# Nanobody variants against ribonuclease P protein component 1

The target was ribonuclease P protein component 1 from Methanomicrobiales.

Target sequence: MITPGNICRHELIGLKAAVERSTNPSQVGISGIVADETKNMLVIFSGDRLKAVQKKGAVFRMHLPDDTLVRVDGSVLVAQPEKRISMRIRKPR

Starting nanobody, numbered sequentially along the chain: ELQLVESGGGLVQAGGSLTVSCAASGDISRYVWLGWSRQAPGKERELVAEITSSGKISYADTVKGRFTISRDNAKNTLYLQMNSLKPEDTAMYYCAAIKILSSGRAEVHWGQGTQVTVSG

Modelled complex:
């Protein structure tokens, strides 16, 4: 189950996401569906195009599968998705 | 569930041409977005070309003028014609499709990829 505390260790493809803040101001407000993810980029299907957003320097607003809204600092998402997901996971206390 | 299978990859000399294909197990006209991405060894996957259900097309700057995306809805197949190939075009090529659900979430499908190797 994806929660606010563990979102950084889960697949993000298919989730709704929006760029709330960014060091690149032209990217603020990009919103849509996460279509792909690389080590450094979150790729959002927005409008009718894929738009790649640098994770570092951005804050994303994301909807979890249960529609919970979370704010995620893009720097905590920097890693190849398979490496991030395969990290040993500890339950929060 | 939509299955996407790429084919047509192979070894080609620099300056040559190659067409890769993506065969879908279902009706691609129902998908709002189709596209090709590529991943070279040691590099991040990057979008190469995209086409919408309305026919809007765009390309990465690195392939503009050399690559052409197209689709054949009757055959449920997406194509990427690659001309004037360069060694830096060497990569695994993946096709993808996006459908928007009534909930506002998406079905995002990725293929397994086909290898294109450009020598010389």
């Amino acid at each position: 189950m994806i929660t606010p505390g563990n979102i950084c260790r889960h697949e993000l493809i298919g989730l709704k996401a929006a760029v709330e803040r960014s060091t690149n101001p032209s990217q603020v407000g990009i919103s849509g569906i996460v279509a792909d993810e690389t080590k450094n980029m979150l790729v959002i299907f927005s409008g009718d195009r894929l738009k790649a957003v640098q994770k570092k320097g951005a804050v994303f607003r994301m909807h979890l599968p249960d529609d919970t809204l979370v704010r995620v600092d893009g720097s905590v998402l920097v890693a190849q998705p398979e490496k991030r997901i395969s990290m040993r996971i500890r339950k929060p206390r | 569930e939509l299955q996407l299978v790429e084919s047509g990859g192979g070894l080609v000399q620099a300056g040559g041409s190659l067409t890769v294909s993506c065969a879908a197990s279902g009706d691609i006209s129902r998908y709002v977005w189709l596209g090709w991405s590529r991943q070279a060894p040691g590099k991040e996957r990057e979008l190469v070309a995209e086409i919408t259900s309305s026919g809007k097309i765009s390309y990465a700057d690195t392939v503009k003028g050399r690559f052409t995306i197209s689709r054949d809805n009757a055959k449920n197949t997406l194509y990427l014609q690659m001309n004037s190939l360069k060694p830096e075009d060497t990569a695994m090529y993946y096709c993808a499709a996006i459908k928007i659900l009534s909930s506002g979430r998406a079905e995002v499908h990725w293929g397994q990829g086909t290898q294109v190797t450009v020598s010389g």

Every structure and every effect on binding described here was predicted by computation, and none was measured.

1. Trp33Gln, in the binder's CDR1, gave a large predicted loss. In the parent, here the starting design, the indole ring lay against target Phe45 and Leu50, whereas the mutant could not be placed reliably on the target. A smaller, polar amide was probably a poor cover for these hydrophobic strand residues. Trp33 was kept.

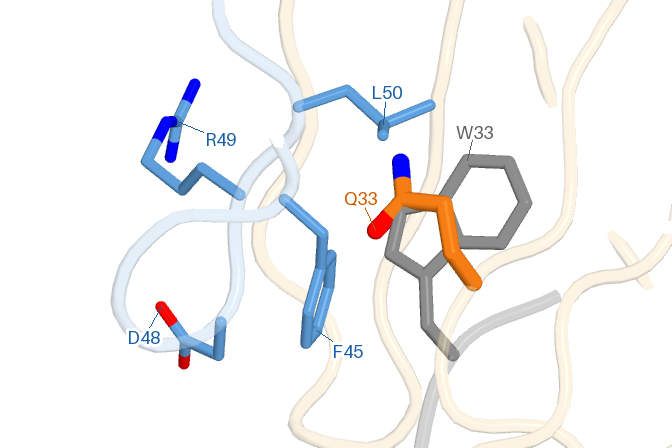
Trp33Gln, with the old side chain in gray, the new one in orange, and target Phe45, Asp48, Arg49 and Leu50 in blue. Only one of the repeated predictions is pictured each time, with dashes for its possible hydrogen bonds; the text counts only contacts that most of the models share.

2. Arg105Tyr, in CDR3, was computed to be neutral. Arginine had formed a salt bridge with target Asp67; tyrosine instead rested against target Lys16 and hydrogen-bonded to the backbone of Leu64 and Pro65. The new interactions may have roughly repaid the lost charge pair, and the parent stayed as it was.

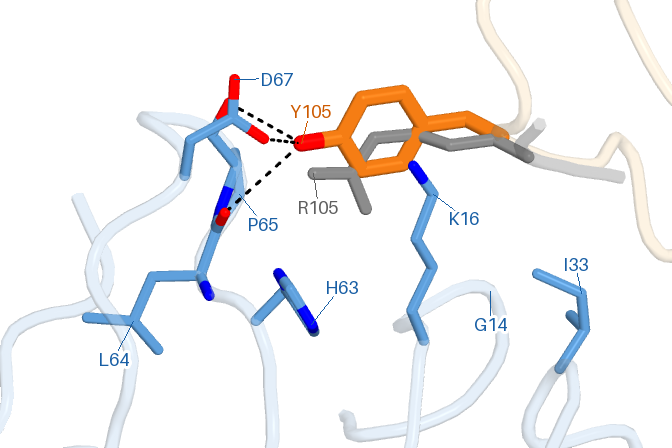
Arg105Tyr among target residues including Lys16, Leu64, Pro65 and Asp67.

3. Thr52Pro, in CDR2, outperformed the parent in silico. Both side chains touched target Asp48, but the neighboring contacts shifted. Binder Ser54 gained a hydrogen bond to Asp48, while binder Lys56 gave up its packing and salt bridge with that residue and made a backbone hydrogen bond to target Arg49. Proline restricts the backbone and may have set the loop in a more suitable shape. The change was carried forward.

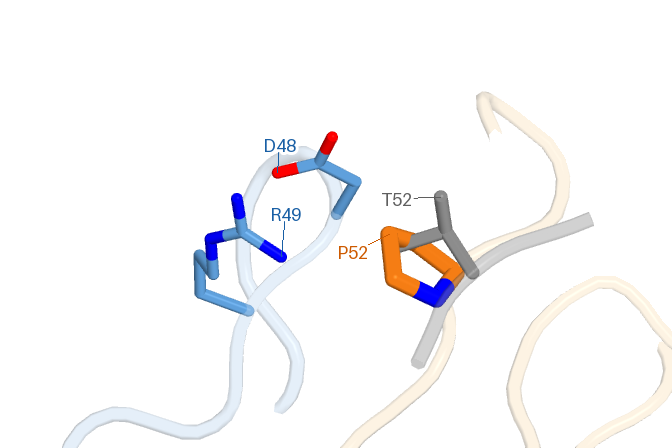
Thr52Pro beside target Asp48 and Arg49.

4. Trp33Ile in CDR1, combined with Lys56Tyr in CDR2, had a strongly negative predicted effect. In the parent, Trp33 covered target Phe45 and Leu50, and Lys56 made its backbone hydrogen bond to target Arg49. The mutant yielded no dependable complex. Loss of the indole was a plausible cause, given mutant 1, but the two changes were not separated. Neither was kept.

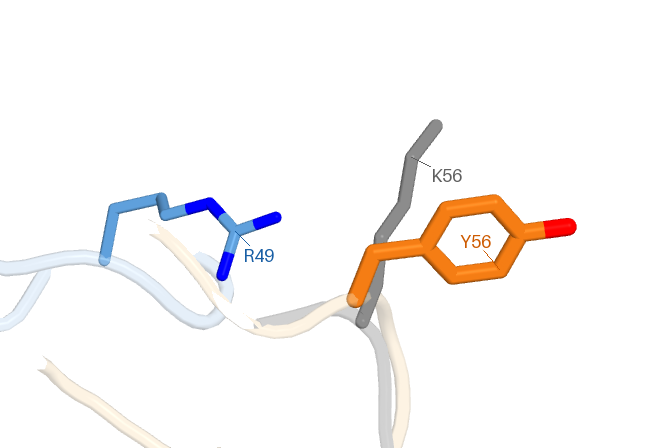
Lys56Tyr near target Arg49, with the mutant laid onto the parent's pose.

5. Pro52His, in CDR2, was computed to be highly unfavorable. Proline had sat against target Asp48, and with histidine the binder's position became uncertain. Since both threonine and proline had been accommodated, the imidazole may have been too bulky beside this target loop. Pro52 remained.

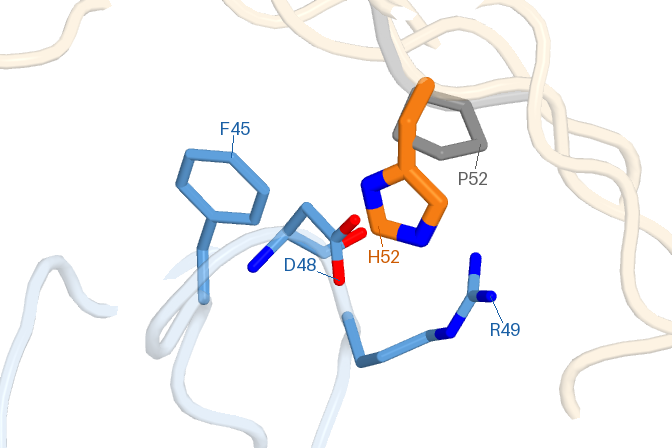
Pro52His with target Phe45, Asp48 and Arg49.

6. Gly104Tyr and Arg105Gln, adjacent in CDR3, together produced a predicted gain. Gly104 had only grazed target Lys16 and Ile33, whereas tyrosine lay against target Lys16, His63 and Asp67. Arg105 in this parent merely brushed target Pro65, and glutamine made no lasting contact. The added surface at 104 may have helped, as may the removal of arginine, but neither change was tested alone. Both entered the parent.

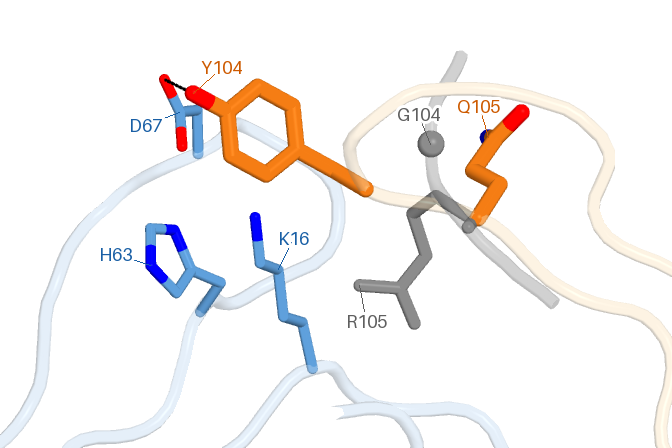
Gly104Tyr and Arg105Gln near target Lys16, His63 and Asp67, with the old binder laid onto the new pose.

7. With Trp33Val, in CDR1, the mutant underperformed by a wide margin in silico. The parent's contacts from Trp33 to target Phe45 and Leu50 gave way to a complex too uncertain to interpret. Valine is nonpolar, so hydrophobicity alone seemed insufficient; the results with glutamine, isoleucine and valine all fitted a need for a broad aromatic surface. The parent was retained.

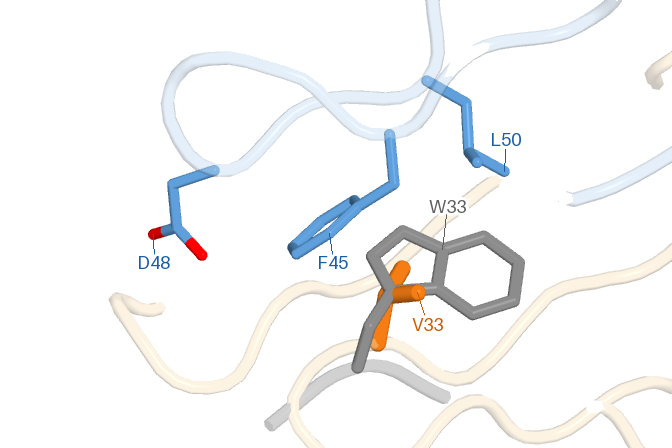
Trp33Val with target Phe45, Asp48 and Leu50.

8. Tyr104Lys, in CDR3, brought neither a predicted gain nor a loss. Tyrosine had spanned target Lys16, His63 and Asp67, while lysine engaged only Asp67, through both packing and a salt bridge. The charge pair plausibly made up for the narrower contact. Tyr104 stayed.

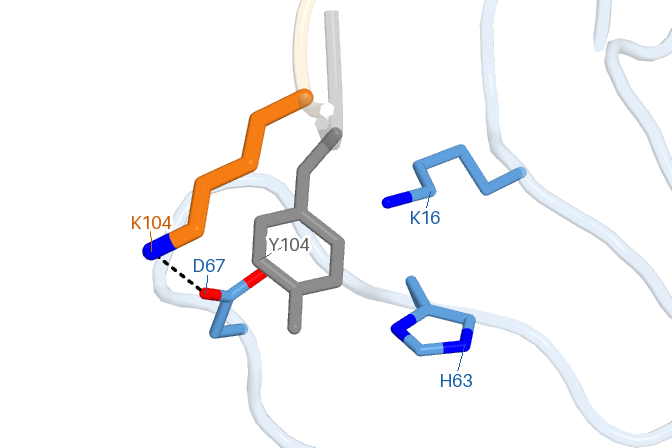
Tyr104Lys beside target Lys16, His63 and Asp67.

9. The predicted effect of Tyr104Phe was neutral. Without the hydroxyl, the ring still met target Asp67 but no longer Lys16 or His63. This suggested that neither the hydroxyl nor those extra contacts mattered much in this parent, which was left unchanged.

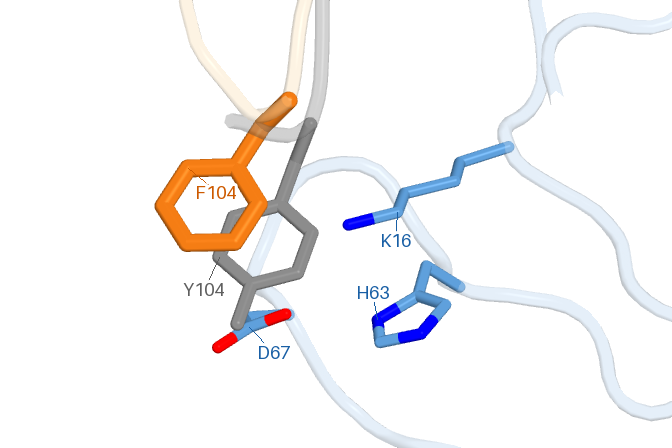
Tyr104Phe beside target Lys16, His63 and Asp67.

10. Ala106Gly, in CDR3, was computed to be favorable. Alanine had leaned on target Ile33; glycine lost that contact but formed a main-chain hydrogen bond with the backbone of target Gly14, a strand residue. Removing the methyl group probably gave the loop the room or flexibility to pair with this strand, an instance of a smaller residue allowing a closer fit. This mutant became the parent.

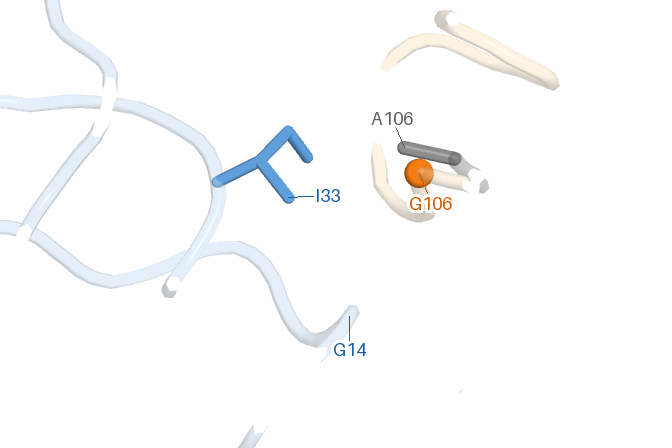
Ala106Gly with target Gly14 and Ile33.

11. Gln105Arg, which restored the starting residue at this CDR3 position, caused a large predicted loss. In the current parent, glutamine rested on target Pro65. The mutant docked differently, leaving arginine in only glancing contact with target Ile13, Ala35 and Asp36. Arginine had been tolerated in the starting loop, so its cost probably depended on the changes made since, such as the flanking Tyr104 and Gly106. Gln105 was kept.

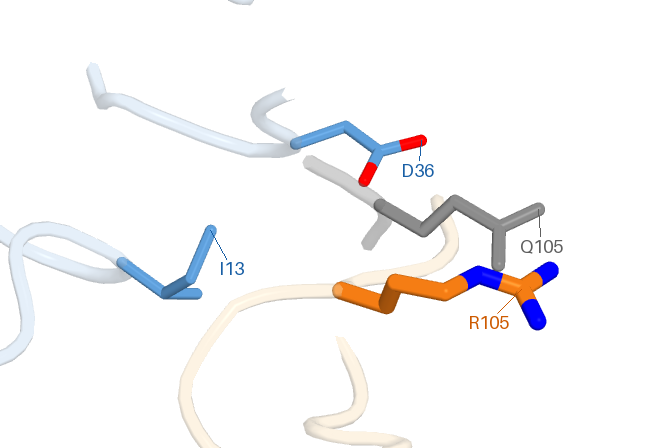
Gln105Arg near target Ile13 and Asp36, with the old binder laid onto the new pose.

12. Tyr104Lys, now in the presence of Gly106, matched the parent in silico. Both residues paired backbone to backbone with target Lys16 and lay against target His63 and Asp67. Lysine replaced tyrosine's hydrogen bond to Asp67 with a salt bridge, apparently an even exchange. The change was not adopted.

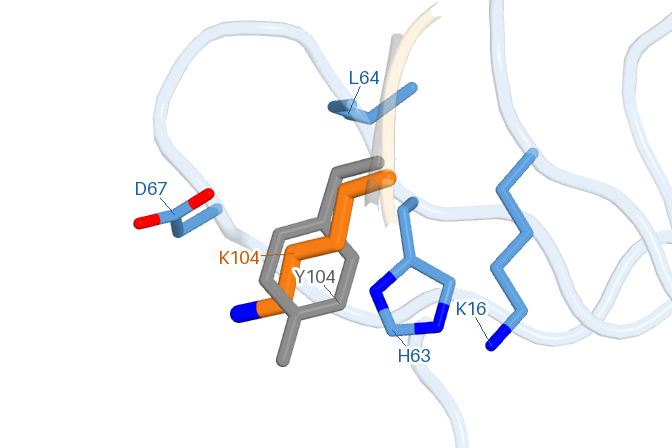
Tyr104Lys with target Lys16, His63, Leu64 and Asp67.

13. Pro52Lys in CDR2 and Val108Met in CDR3 were together computed to be strongly unfavorable. In the parent, Pro52 contacted target Asp48, and Val108 sat against target Ile13 and Ala35. No trustworthy arrangement emerged for the mutant. Each change put a long, flexible side chain in place of a compact one, and either could have disturbed the fit. Both were discarded.

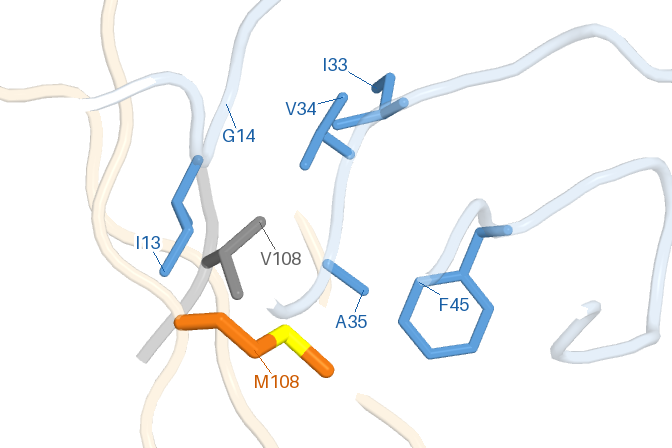
Val108Met among target residues including Ile13, Ile33, Ala35 and Phe45.

14. Val108Met alone gave a large predicted loss. Methionine touched target Ile13 and Ala35 just as valine had, so the contacts did not explain the result; the site may simply suit a short, branched side chain. This change could have accounted for the outcome of mutant 13, leaving the effect of Pro52Lys unknown. Val108 remained.

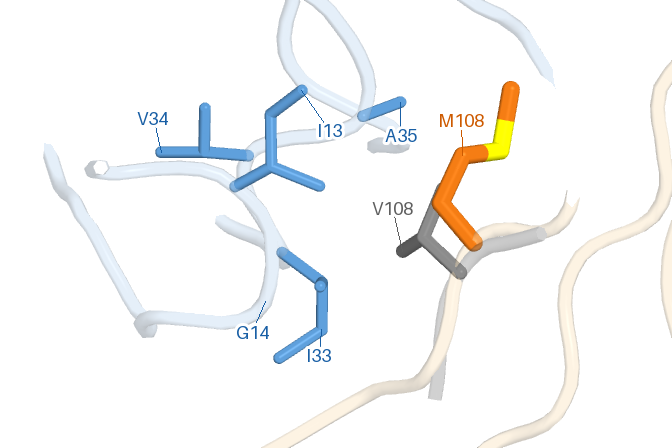
Val108Met with target Ile13, Gly14, Ile33, Val34 and Ala35.

15. Tyr104Phe, made in the Gly106 parent, had no appreciable predicted effect. The hydrogen bond to target Asp67 disappeared, while the backbone pairing with target Lys16 and the packing against His63 and Asp67 persisted. The hydroxyl again appeared dispensable. The parent kept tyrosine.

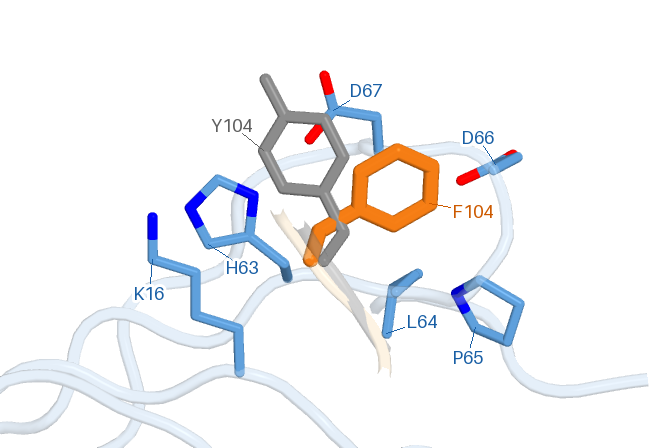
Tyr104Phe among target residues including Lys16, His63 and Asp67.

16. Ser58Arg in CDR2, paired with Ile98Val in CDR3, performed about as well as the parent in silico. Serine had scarcely reached target Arg49. Arginine formed a salt bridge with target Asp48 and a hydrogen bond to its backbone, but also lay against the like-charged Arg49, so attraction and repulsion may have cancelled. Valine preserved the contact of Ile98 with target Phe45. Neither change was carried forward.

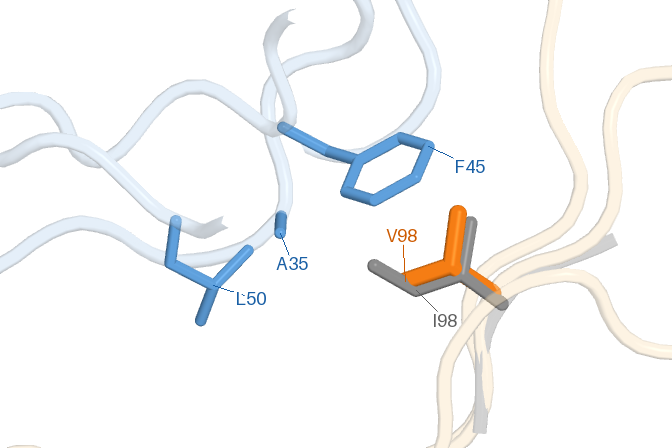
Ile98Val with target Ala35, Phe45 and Leu50.

17. Ile98Val on its own was computed to be neutral. Both side chains met target Phe45, so the extra carbon of isoleucine seemed to contribute little. By comparison with mutant 16, Ser58Arg also appeared to have had little net effect despite its new contacts. The parent was retained.

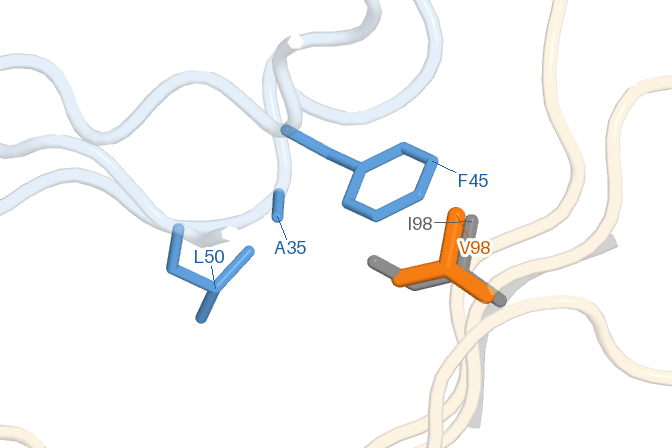
Ile98Val beside target Ala35, Phe45 and Leu50.

The best design overall was mutant 10, which carried Thr52Pro, Gly104Tyr, Arg105Gln and Ala106Gly. It far outperformed the starting nanobody in silico, and its interface was predicted with confidence.

Final sequence: ELQLVESGGGLVQAGGSLTVSCAASGDISRYVWLGWSRQAPGKERELVAEIPSSGKISYADTVKGRFTISRDNAKNTLYLQMNSLKPEDTAMYYCAAIKILSSYQGEVHWGQGTQVTVSG

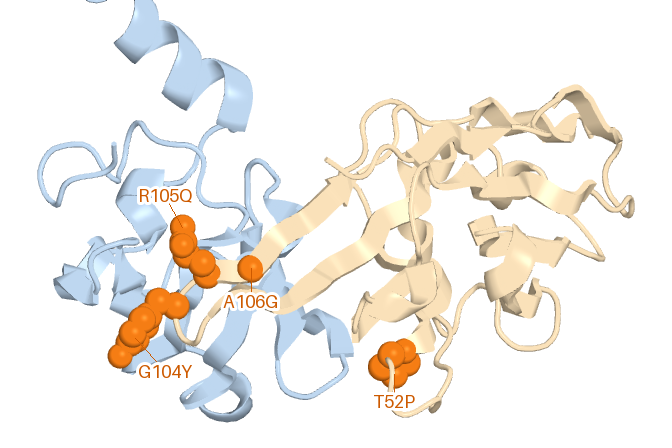
The whole final complex, with the target in pale blue, the binder in pale orange, and side chains that differ from the start as orange spheres.

The predictions favored a binder that covered target Phe45 and Leu50 with hydrophobic side chains. Binder Trp33 reached both, supported by Val32, Ile98 and Ile100 on Phe45 and by Leu47 on Leu50; valine served equally well at 98. Binder Val108 supplied a compact partner for target Ile13 and Ala35. Other contacts were present but untested: binder Glu44 with target Thr38 and Asn40, binder Arg45 with target Asp36, binder Glu50 with target Arg49 and Leu50, and binder Trp110 with target Ala35 and Asp36.

In the loops, the predictions seemed to favor backbone fit over added salt bridges. CDR2 did best with proline at 52, accompanied by a hydrogen bond from Ser54 to target Asp48. CDR3 did best with glycine at 106 and glutamine at 105, its main chain paired with target Gly14 and Lys16. Position 104 accepted tyrosine, phenylalanine or lysine, each long enough to reach target His63 and Asp67. The changes to avoid, by these predictions, were smaller nonaromatic residues at 33, histidine at 52, methionine at 108, and arginine at 105 once Tyr104 and Gly106 were in place.